# Editing a minibinder against an Azambacteria methyltransferase domain

The target was a methyltransferase domain-containing protein from Candidatus Azambacteria. Its binding site combined a helical face, hydrophobic strand residues and neighbouring loops, with several charged side chains among them.

Target sequence: MAVADFGSGTGDFALIAAKLVGADGQVAAIDVQEPAISSVRSRSRIEGLLNVTPVRANLELPGSSGLADNSQDVVLLTNILFQTRKKKEVVHEAHRVLKPGGMLVFIDWRADAALGPTRGFRLDKQEITDIISQPGFLLQKEIASGAYHFGMTFVKQTKS

Starting binder, 63 residues: MSEEEREEQERIIQNAIPLAEVLGGNEKQIQRLIRFLRKNFNEEVVKEVLEDARRRRRRRRRR

Co-folded model of the target and the binder:
């Protein structure tokens, strides 16, 4: 299973994913900030994880992840879309790298959360669902994401 | 540990649960994840989040 963690930060979710997919899986941890990527590299070594690949890239730029078309089974968009004004571009990159039938996992801050970013940055659920659906993702289900977040899974449409 | 650090860890661990549901994992991989969480996060926070998630899952299965 190939997983791409878009906007990995210091790698908490990338390392969690690496443990879950096992040694035969692969995780690309992608972030624009070099200190974040350096932390992922260091933490992967400490944990003895050989299946984590840190990648420095700006996901707002088309093709920027360096991943091939239709190469990933899962893309994680966790706590990243609230941070960017270029949401469509990030979603399009996720769509490009995912295999047909691949899964997008979206988790972000609830509008009514007691913690989190300033309310102006928080996402409206219907608006973000529409943005994600645009390049050909279909909403699959909602997922429980704790007290502060909401989550959804989407599937990249397959050719018939 | 500061209150901010505790809340950040709680948030991360809470989101690990839906990732496990979506990505799957056999019993060995899930136990490795639990050991990783206990090693890298405050043990009390990990315990509380995991216990709360188990209670929520039991309620859902009773429907």
């Amino acid at each position: 299973m190939a997983v791409a963690d878009f906007g990995s930060g210091t790698g908490d979710f990338a390392l969690i994913a690496a443990k879950l997919v096992g040694a035969d899986g692969q995780v690309a941890a992608i972030d624009v900030q070099e200190p974040a990527i350096s932390s992922v590299r260091s933490r992967s070594r400490i944990e003895g994880l050989l299946n984590v690949t840190p990648v420095r890239a700006n996901l707002e730029l088309p093709g920027s992840s360096g991943l091939a078309d239709n190469s990933q089974d899962v893309v994680l968009l966790t706590n990243i879309l609230f941070q960017t004004r270029k949401k469509k571009e990030v979603v399009h990159e996720a769509h490009r790298v995912l295999k047909p039938g691949g899964m997008l996992v979206f988790i972000d801050w609830r509008a009514d959360a007691a913690l989190g970013p300033t309310r102006g940055f928080r996402l409206d659920k219907q608006e973000i669902t529409d943005i994600i659906s645009q390049p050909g993702f279909l909403l699959q289900k909602e997922i429980a994401s704790g007290a502060y977040h909401f989550g959804m899974t989407f599937v990249k449409q397959t050719k018939s | 540990m500061s209150e901010e650090e505790r809340e950040e860890q709680e948030r991360i661990i809470q989101n690990a649960i839906p990732l496990a549901e979506v990505l799957g994992g056999n019993e060995k991989q899930i136990q490795r994840l639990i050991r990783f969480l206990r090693k890298n996060f405050n043990e009390e926070v990990v315990k509380e989040v995991l216990e709360d998630a188990r209670r929520r899952r039991r309620r859902r299965r009773r429907r």

All structures and binding effects described here were computed rather than measured. The binder met the target through its first two helices, and each trial edited the best design so far, called the template.

## Trial 1: R11F

Checked in silico, R11F looked like a large upgrade. In binder helix 1, arginine had rested against target W109 and H149. Phenylalanine kept H149 and exchanged W109 for target F13, N79 and I107, while binder N15 gained hydrogen bonds to target S145. This partly aromatic pocket probably suited a neutral ring better than a flexible, charged chain. The variant became the template.

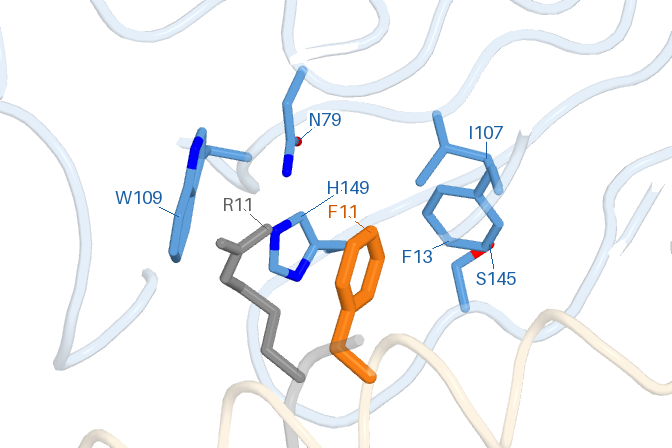
R11F beside target F13, N79, I107, W109 and H149, with the old side chain gray, the new one orange and target residues blue. Dashes in these pictures mark polar contacts in a single prediction; the text follows the consensus of the predictions, so the two can differ.

## Trial 2: N15H+L33W

Once N15H+L33W was introduced, the design became a far weaker predicted binder. Binder N15 had touched target F13 and I107 and hydrogen-bonded to S145, while L33, in binder helix 2, had met target I16 and L20. The variant could not be placed reliably. Either larger ring may have crowded the interface, and neither edit was kept.

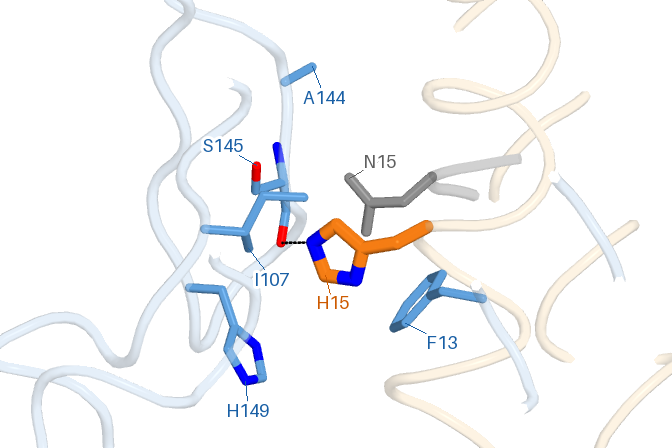
N15H with target F13, I107, S145 and H149.

## Trial 3: Q29Y+L37A

As a result of Q29Y+L37A, much predicted affinity was lost. In binder helix 2, tyrosine lay against target L20 but lacked glutamine's hydrogen bond to that residue's backbone. Alanine no longer reached target I16, and binder L33 left target L20. Together the edits may have unsettled this helix, and the template stood.

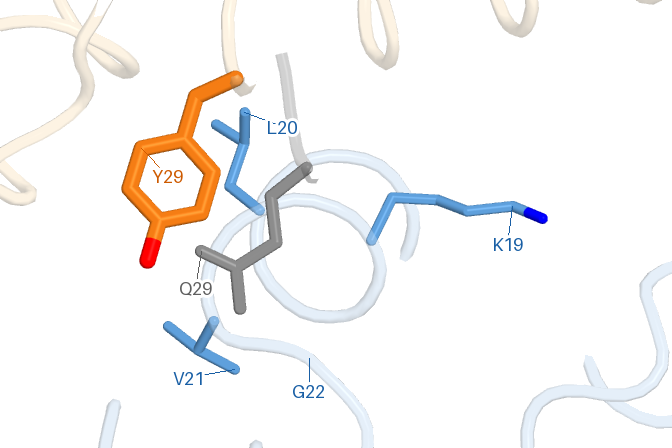
Q29Y with target K19, L20, V21 and G22.

## Trial 4: Q14L+L19G+L37K

With Q14L+L19G+L37K, the binder's modelled hold loosened sharply. Binder Q14 had only brushed the target's S145 loop, whereas binder L19 and L37 had met target L76 and I16, respectively. No trustworthy arrangement emerged. Glycine removes a hydrophobic side chain and tends to destabilize helices, and lysine brings charge to a nonpolar contact, so either could have contributed. The variant was dropped.

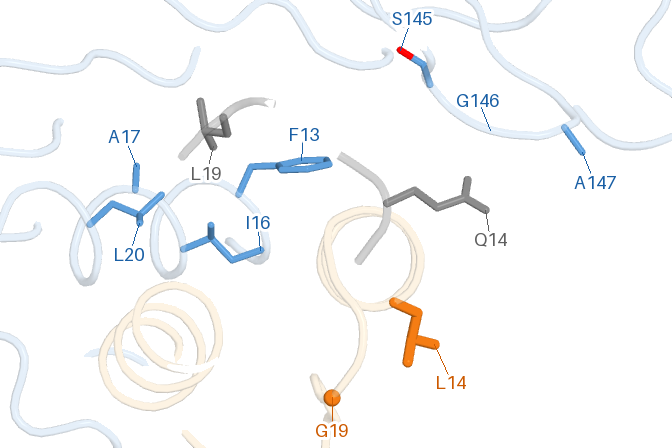
L19G and Q14L laid onto the earlier design's pose, with target F13, I16, L20 and S145.

## Trial 5: L23F

Versus the template, L23F was predicted to bind worse. This leucine in binder helix 1 had nestled among target M1, A17, L20, V21 and V74. Phenylalanine retained them and added target V3, but binder L19 lost target L76. The ring may have been bulky enough to displace its neighbour, so leucine stayed.

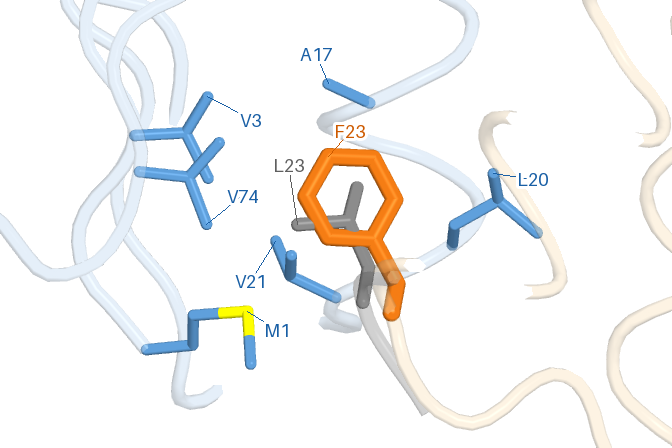
L23F among target M1, V3, A17, L20, V21 and V74.

## Trial 6: F36I

F36I on the binder brought predicted binding down from the template. From helix 2, phenylalanine had spanned target L15, I16, K19 and E47, but isoleucine reached only K19. Binder A16, L33 and L37 also lost target I16, suggesting that the broad ring helped seat both helices. The edit was discarded.

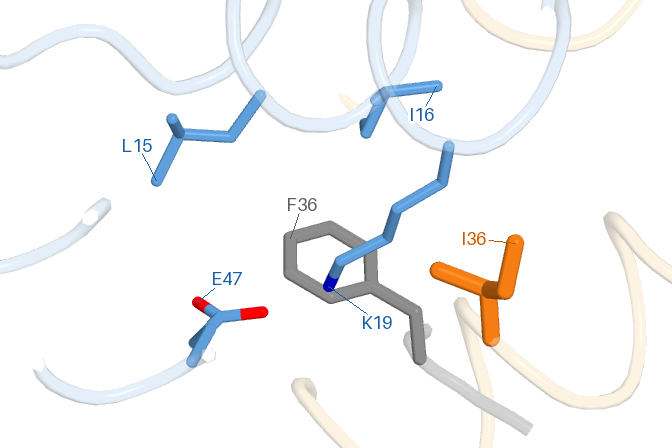
F36I with target L15, I16, K19 and E47.

## Trial 7: F36V

In silico, F36V looked like a large downgrade. Valine merely grazed target K19, binder A16 and L37 lost target I16, and binder N15 lost its hydrogen bond to the target S145 backbone. Valine is smaller than isoleucine and fared worse, so this position probably needed reach as well as hydrophobicity. Phenylalanine remained.

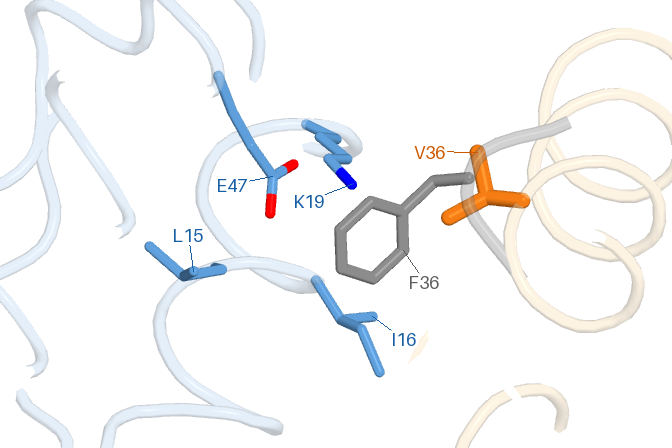
F36V with target L15, I16, K19 and E47.

## Trial 8: F11L+I12Y

Once F11L+I12Y was in place, the design was predicted to be a much weaker binder. Binder F11 had occupied the pocket by target N79 and I107, with binder I12 against target D12 and F13. The variant's placement was too uncertain to read contacts from. An underfilled pocket and crowding by tyrosine were both plausible causes, and the template was retained.

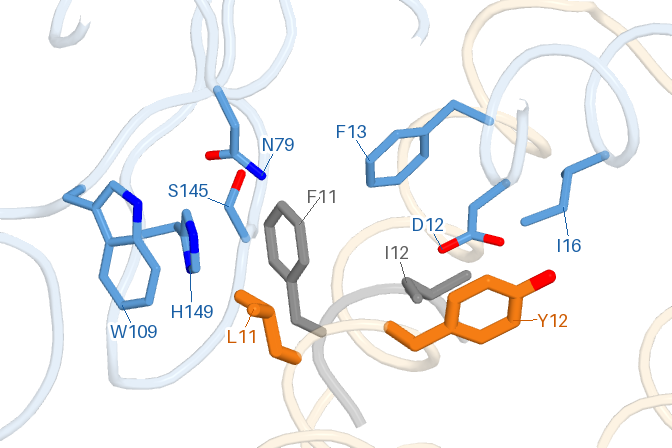
F11L+I12Y with target D12, F13, N79 and H149.

## Trial 9: F11L+E21R

F11L+E21R resulted in a large loss of computed affinity. Leucine kept target H149 but gave up F13, N79 and I107, and binder N15, V22 and L23 also shed contacts. Binder position 21 had no lasting contact as either glutamate or arginine. That made the missing ring the likelier cause, although the edits were not separated. Both were dropped.

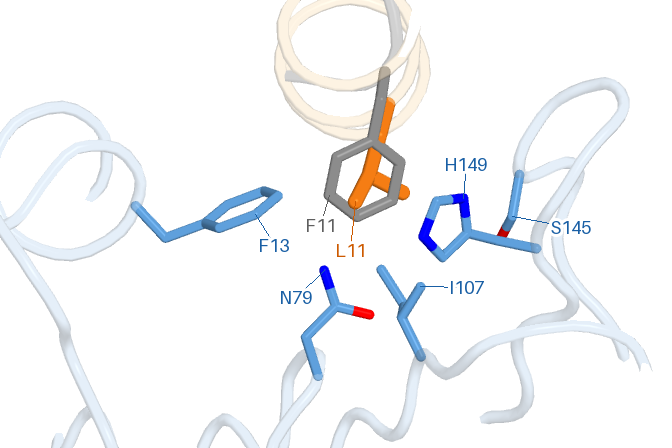
F11L with target F13, N79, I107 and H149.

## Trial 10: Q14L+R32K

With Q14L+R32K, the binder's predicted hold tightened. Where glutamine had skimmed target S145, G146 and A147, leucine settled against S145. In binder helix 2, R32 had made no persistent contact, and lysine only brushed target K19. Leucine's closer fit and its preference for helices may have helped, but neither edit was tested alone. Both entered the template, in which binder E8 now lay near the similarly negative target D12.

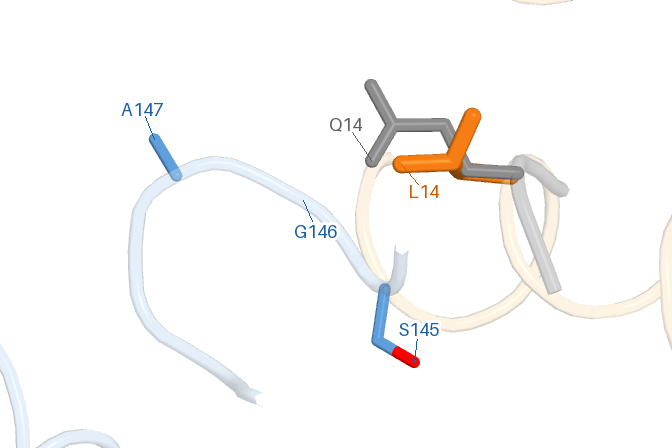
Q14L beside target S145, G146 and A147.

## Trial 11: N15F

Compared with the template, N15F bound worse in the prediction. Phenylalanine kept target F13 and I107 and added T78 and V105, but it could not reproduce asparagine's hydrogen bonds to the backbone and side chain of target S145. The added nonpolar surface apparently did not make up for those polar links, so asparagine stayed.

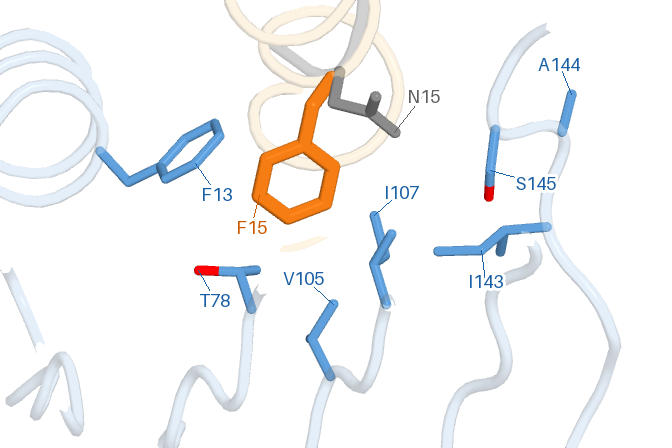
N15F with target F13, T78, V105, I107 and S145.

## Trial 12: Q29R

Q29R on the binder left computed binding about flat. Glutamine had touched target L20 and hydrogen-bonded to its backbone. Arginine stretched along target L20, V21 and G22 and bonded to the V21 backbone instead. This may have been an even exchange despite the wider contact, and the template did not change.

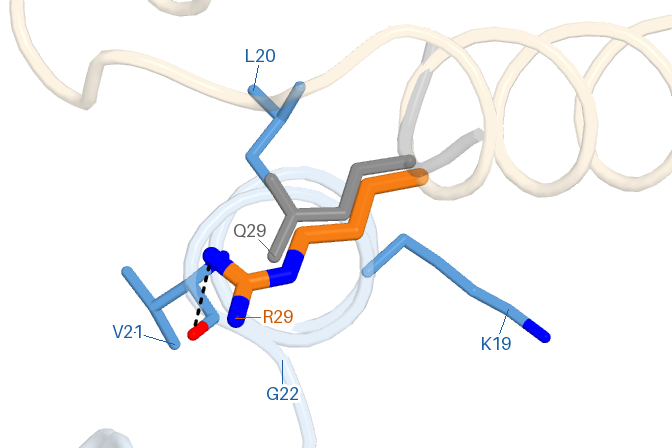
Q29R with target L20, V21 and G22.

## Trial 13: E7P+L19A

Checked computationally, E7P+L19A looked like a severe downgrade. In helix 1, binder E7 had leaned on target L115 and Y148, and binder L19 on target L20 and L76. No dependable binding geometry was found. Proline can break a helix, and alanine leaves much of leucine's space empty, so either might have been responsible. Neither was carried forward.

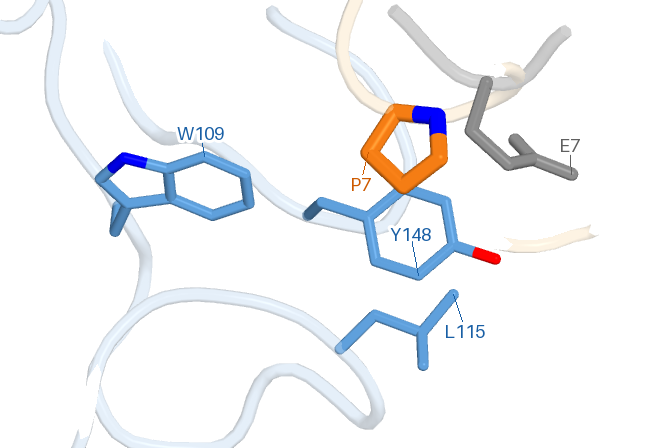
E7P with target W109, L115 and Y148.

## Trial 14: E8R+Q29R+L33V

Once E8R+Q29R+L33V was introduced, the design became a tighter predicted binder. In helix 1, binder R8 replaced a like-charge pairing with a salt bridge to target D12. Binder R29 hydrogen-bonded to the backbones of target L20 and V21, while binder V33 kept target I16 and L20 and added K19. Elsewhere, binder E3 and E7 gained target L115 and W109, respectively, and binder L37 lost target I16.

Because Q29R alone had been neutral, the gain probably required at least one of its companions. The charge reversal was a plausible but unproven explanation. All three edits joined the template.

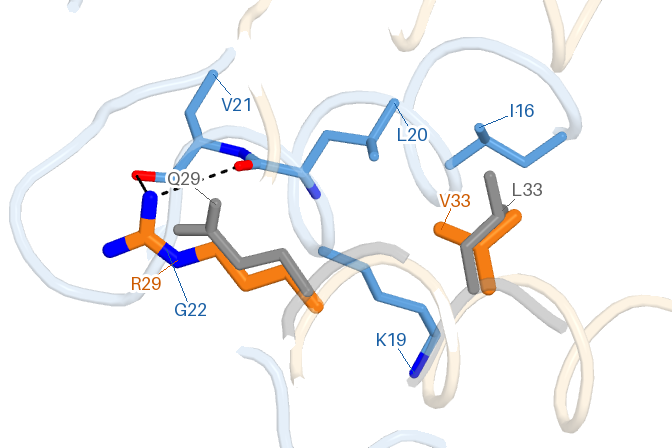
Q29R and L33V with target I16, K19, L20, V21 and G22.

## Trial 15: K39R+N40E

As a result of K39R+N40E, predicted affinity was essentially neither gained nor lost. In binder helix 2, arginine preserved lysine's salt bridge to target E47 but approached the positive target K19. Glutamate turned asparagine's faint contact with target R43 into a salt bridge, yet sat near the negative E47. Attraction and repulsion may have cancelled, and the template stood.

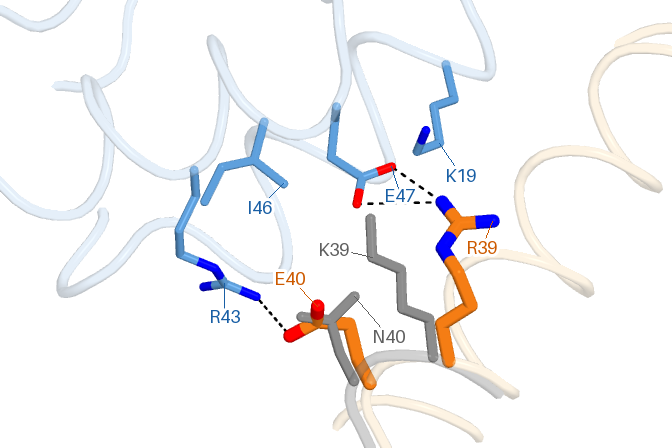
K39R+N40E with target K19, R43 and E47.

## Trial 16: E7V+F11W+K39L

With E7V+F11W+K39L, the binder's computed hold loosened. Valine kept target W109 and Y148 but lost L115. Tryptophan retained phenylalanine's partners and added target T78, while leucine gave up the salt bridge to target E47. The losses may have outweighed the larger ring, or the ring itself may have fitted less well. The variant was set aside.

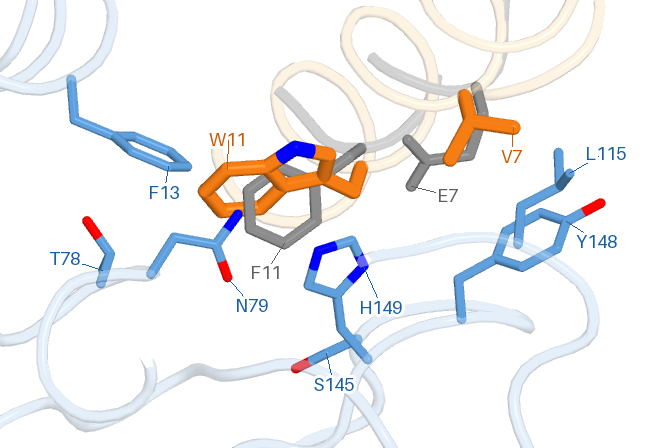
F11W and E7V with target F13, T78, N79, L115, Y148 and H149.

## The final design and what the target favors

The best design came from trial 14. It carried E8R+R11F+Q14L+Q29R+R32K+L33V and was predicted to bind far better than the start, with a confidently modelled interface.

Final sequence: MSEEERERQEFIILNAIPLAEVLGGNEKRIQKVIRFLRKNFNEEVVKEVLEDARRRRRRRRRR

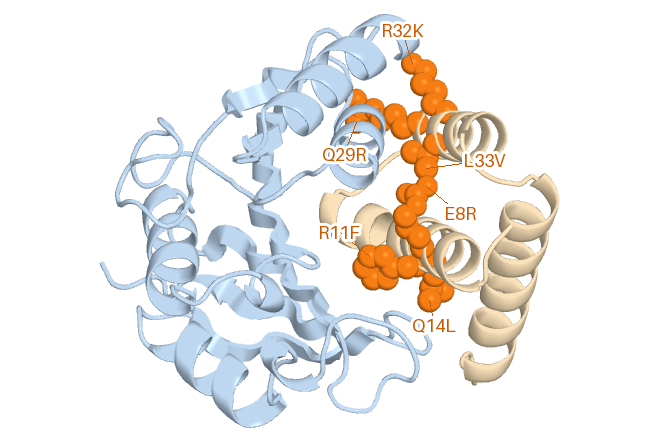
The final complex, with the target pale blue, the binder pale orange and side chains that differ from the start as orange spheres.

In binder helix 1, the predictions favored phenylalanine at position 11, facing target F13, N79, I107 and H149, and asparagine at 15, hydrogen-bonded to target S145. Aliphatic side chains at binder positions 19, 22 and 23 covered the hydrophobic patch around target L20, V74 and L76. Arginine at 8, opposite target D12, and leucine at 14, beside target S145, were favored only as parts of combined edits.

In binder helix 2, the clearest predicted preference was for phenylalanine at 36, lying across target L15, I16, K19 and E47. The best design also had a hydrogen-bond donor at 29 for the target backbone, a modest aliphatic residue at 33 and a positive charge at 39 for target E47.

The predictions argued against shrinking binder F36 or placing phenylalanine at 15 or 23, even where the ring reached more of the target. Combined edits also cautioned against leucine at 11, very small residues at 19, and proline or glycine within helix 1. New salt bridges appeared most promising where they brought no like charges together.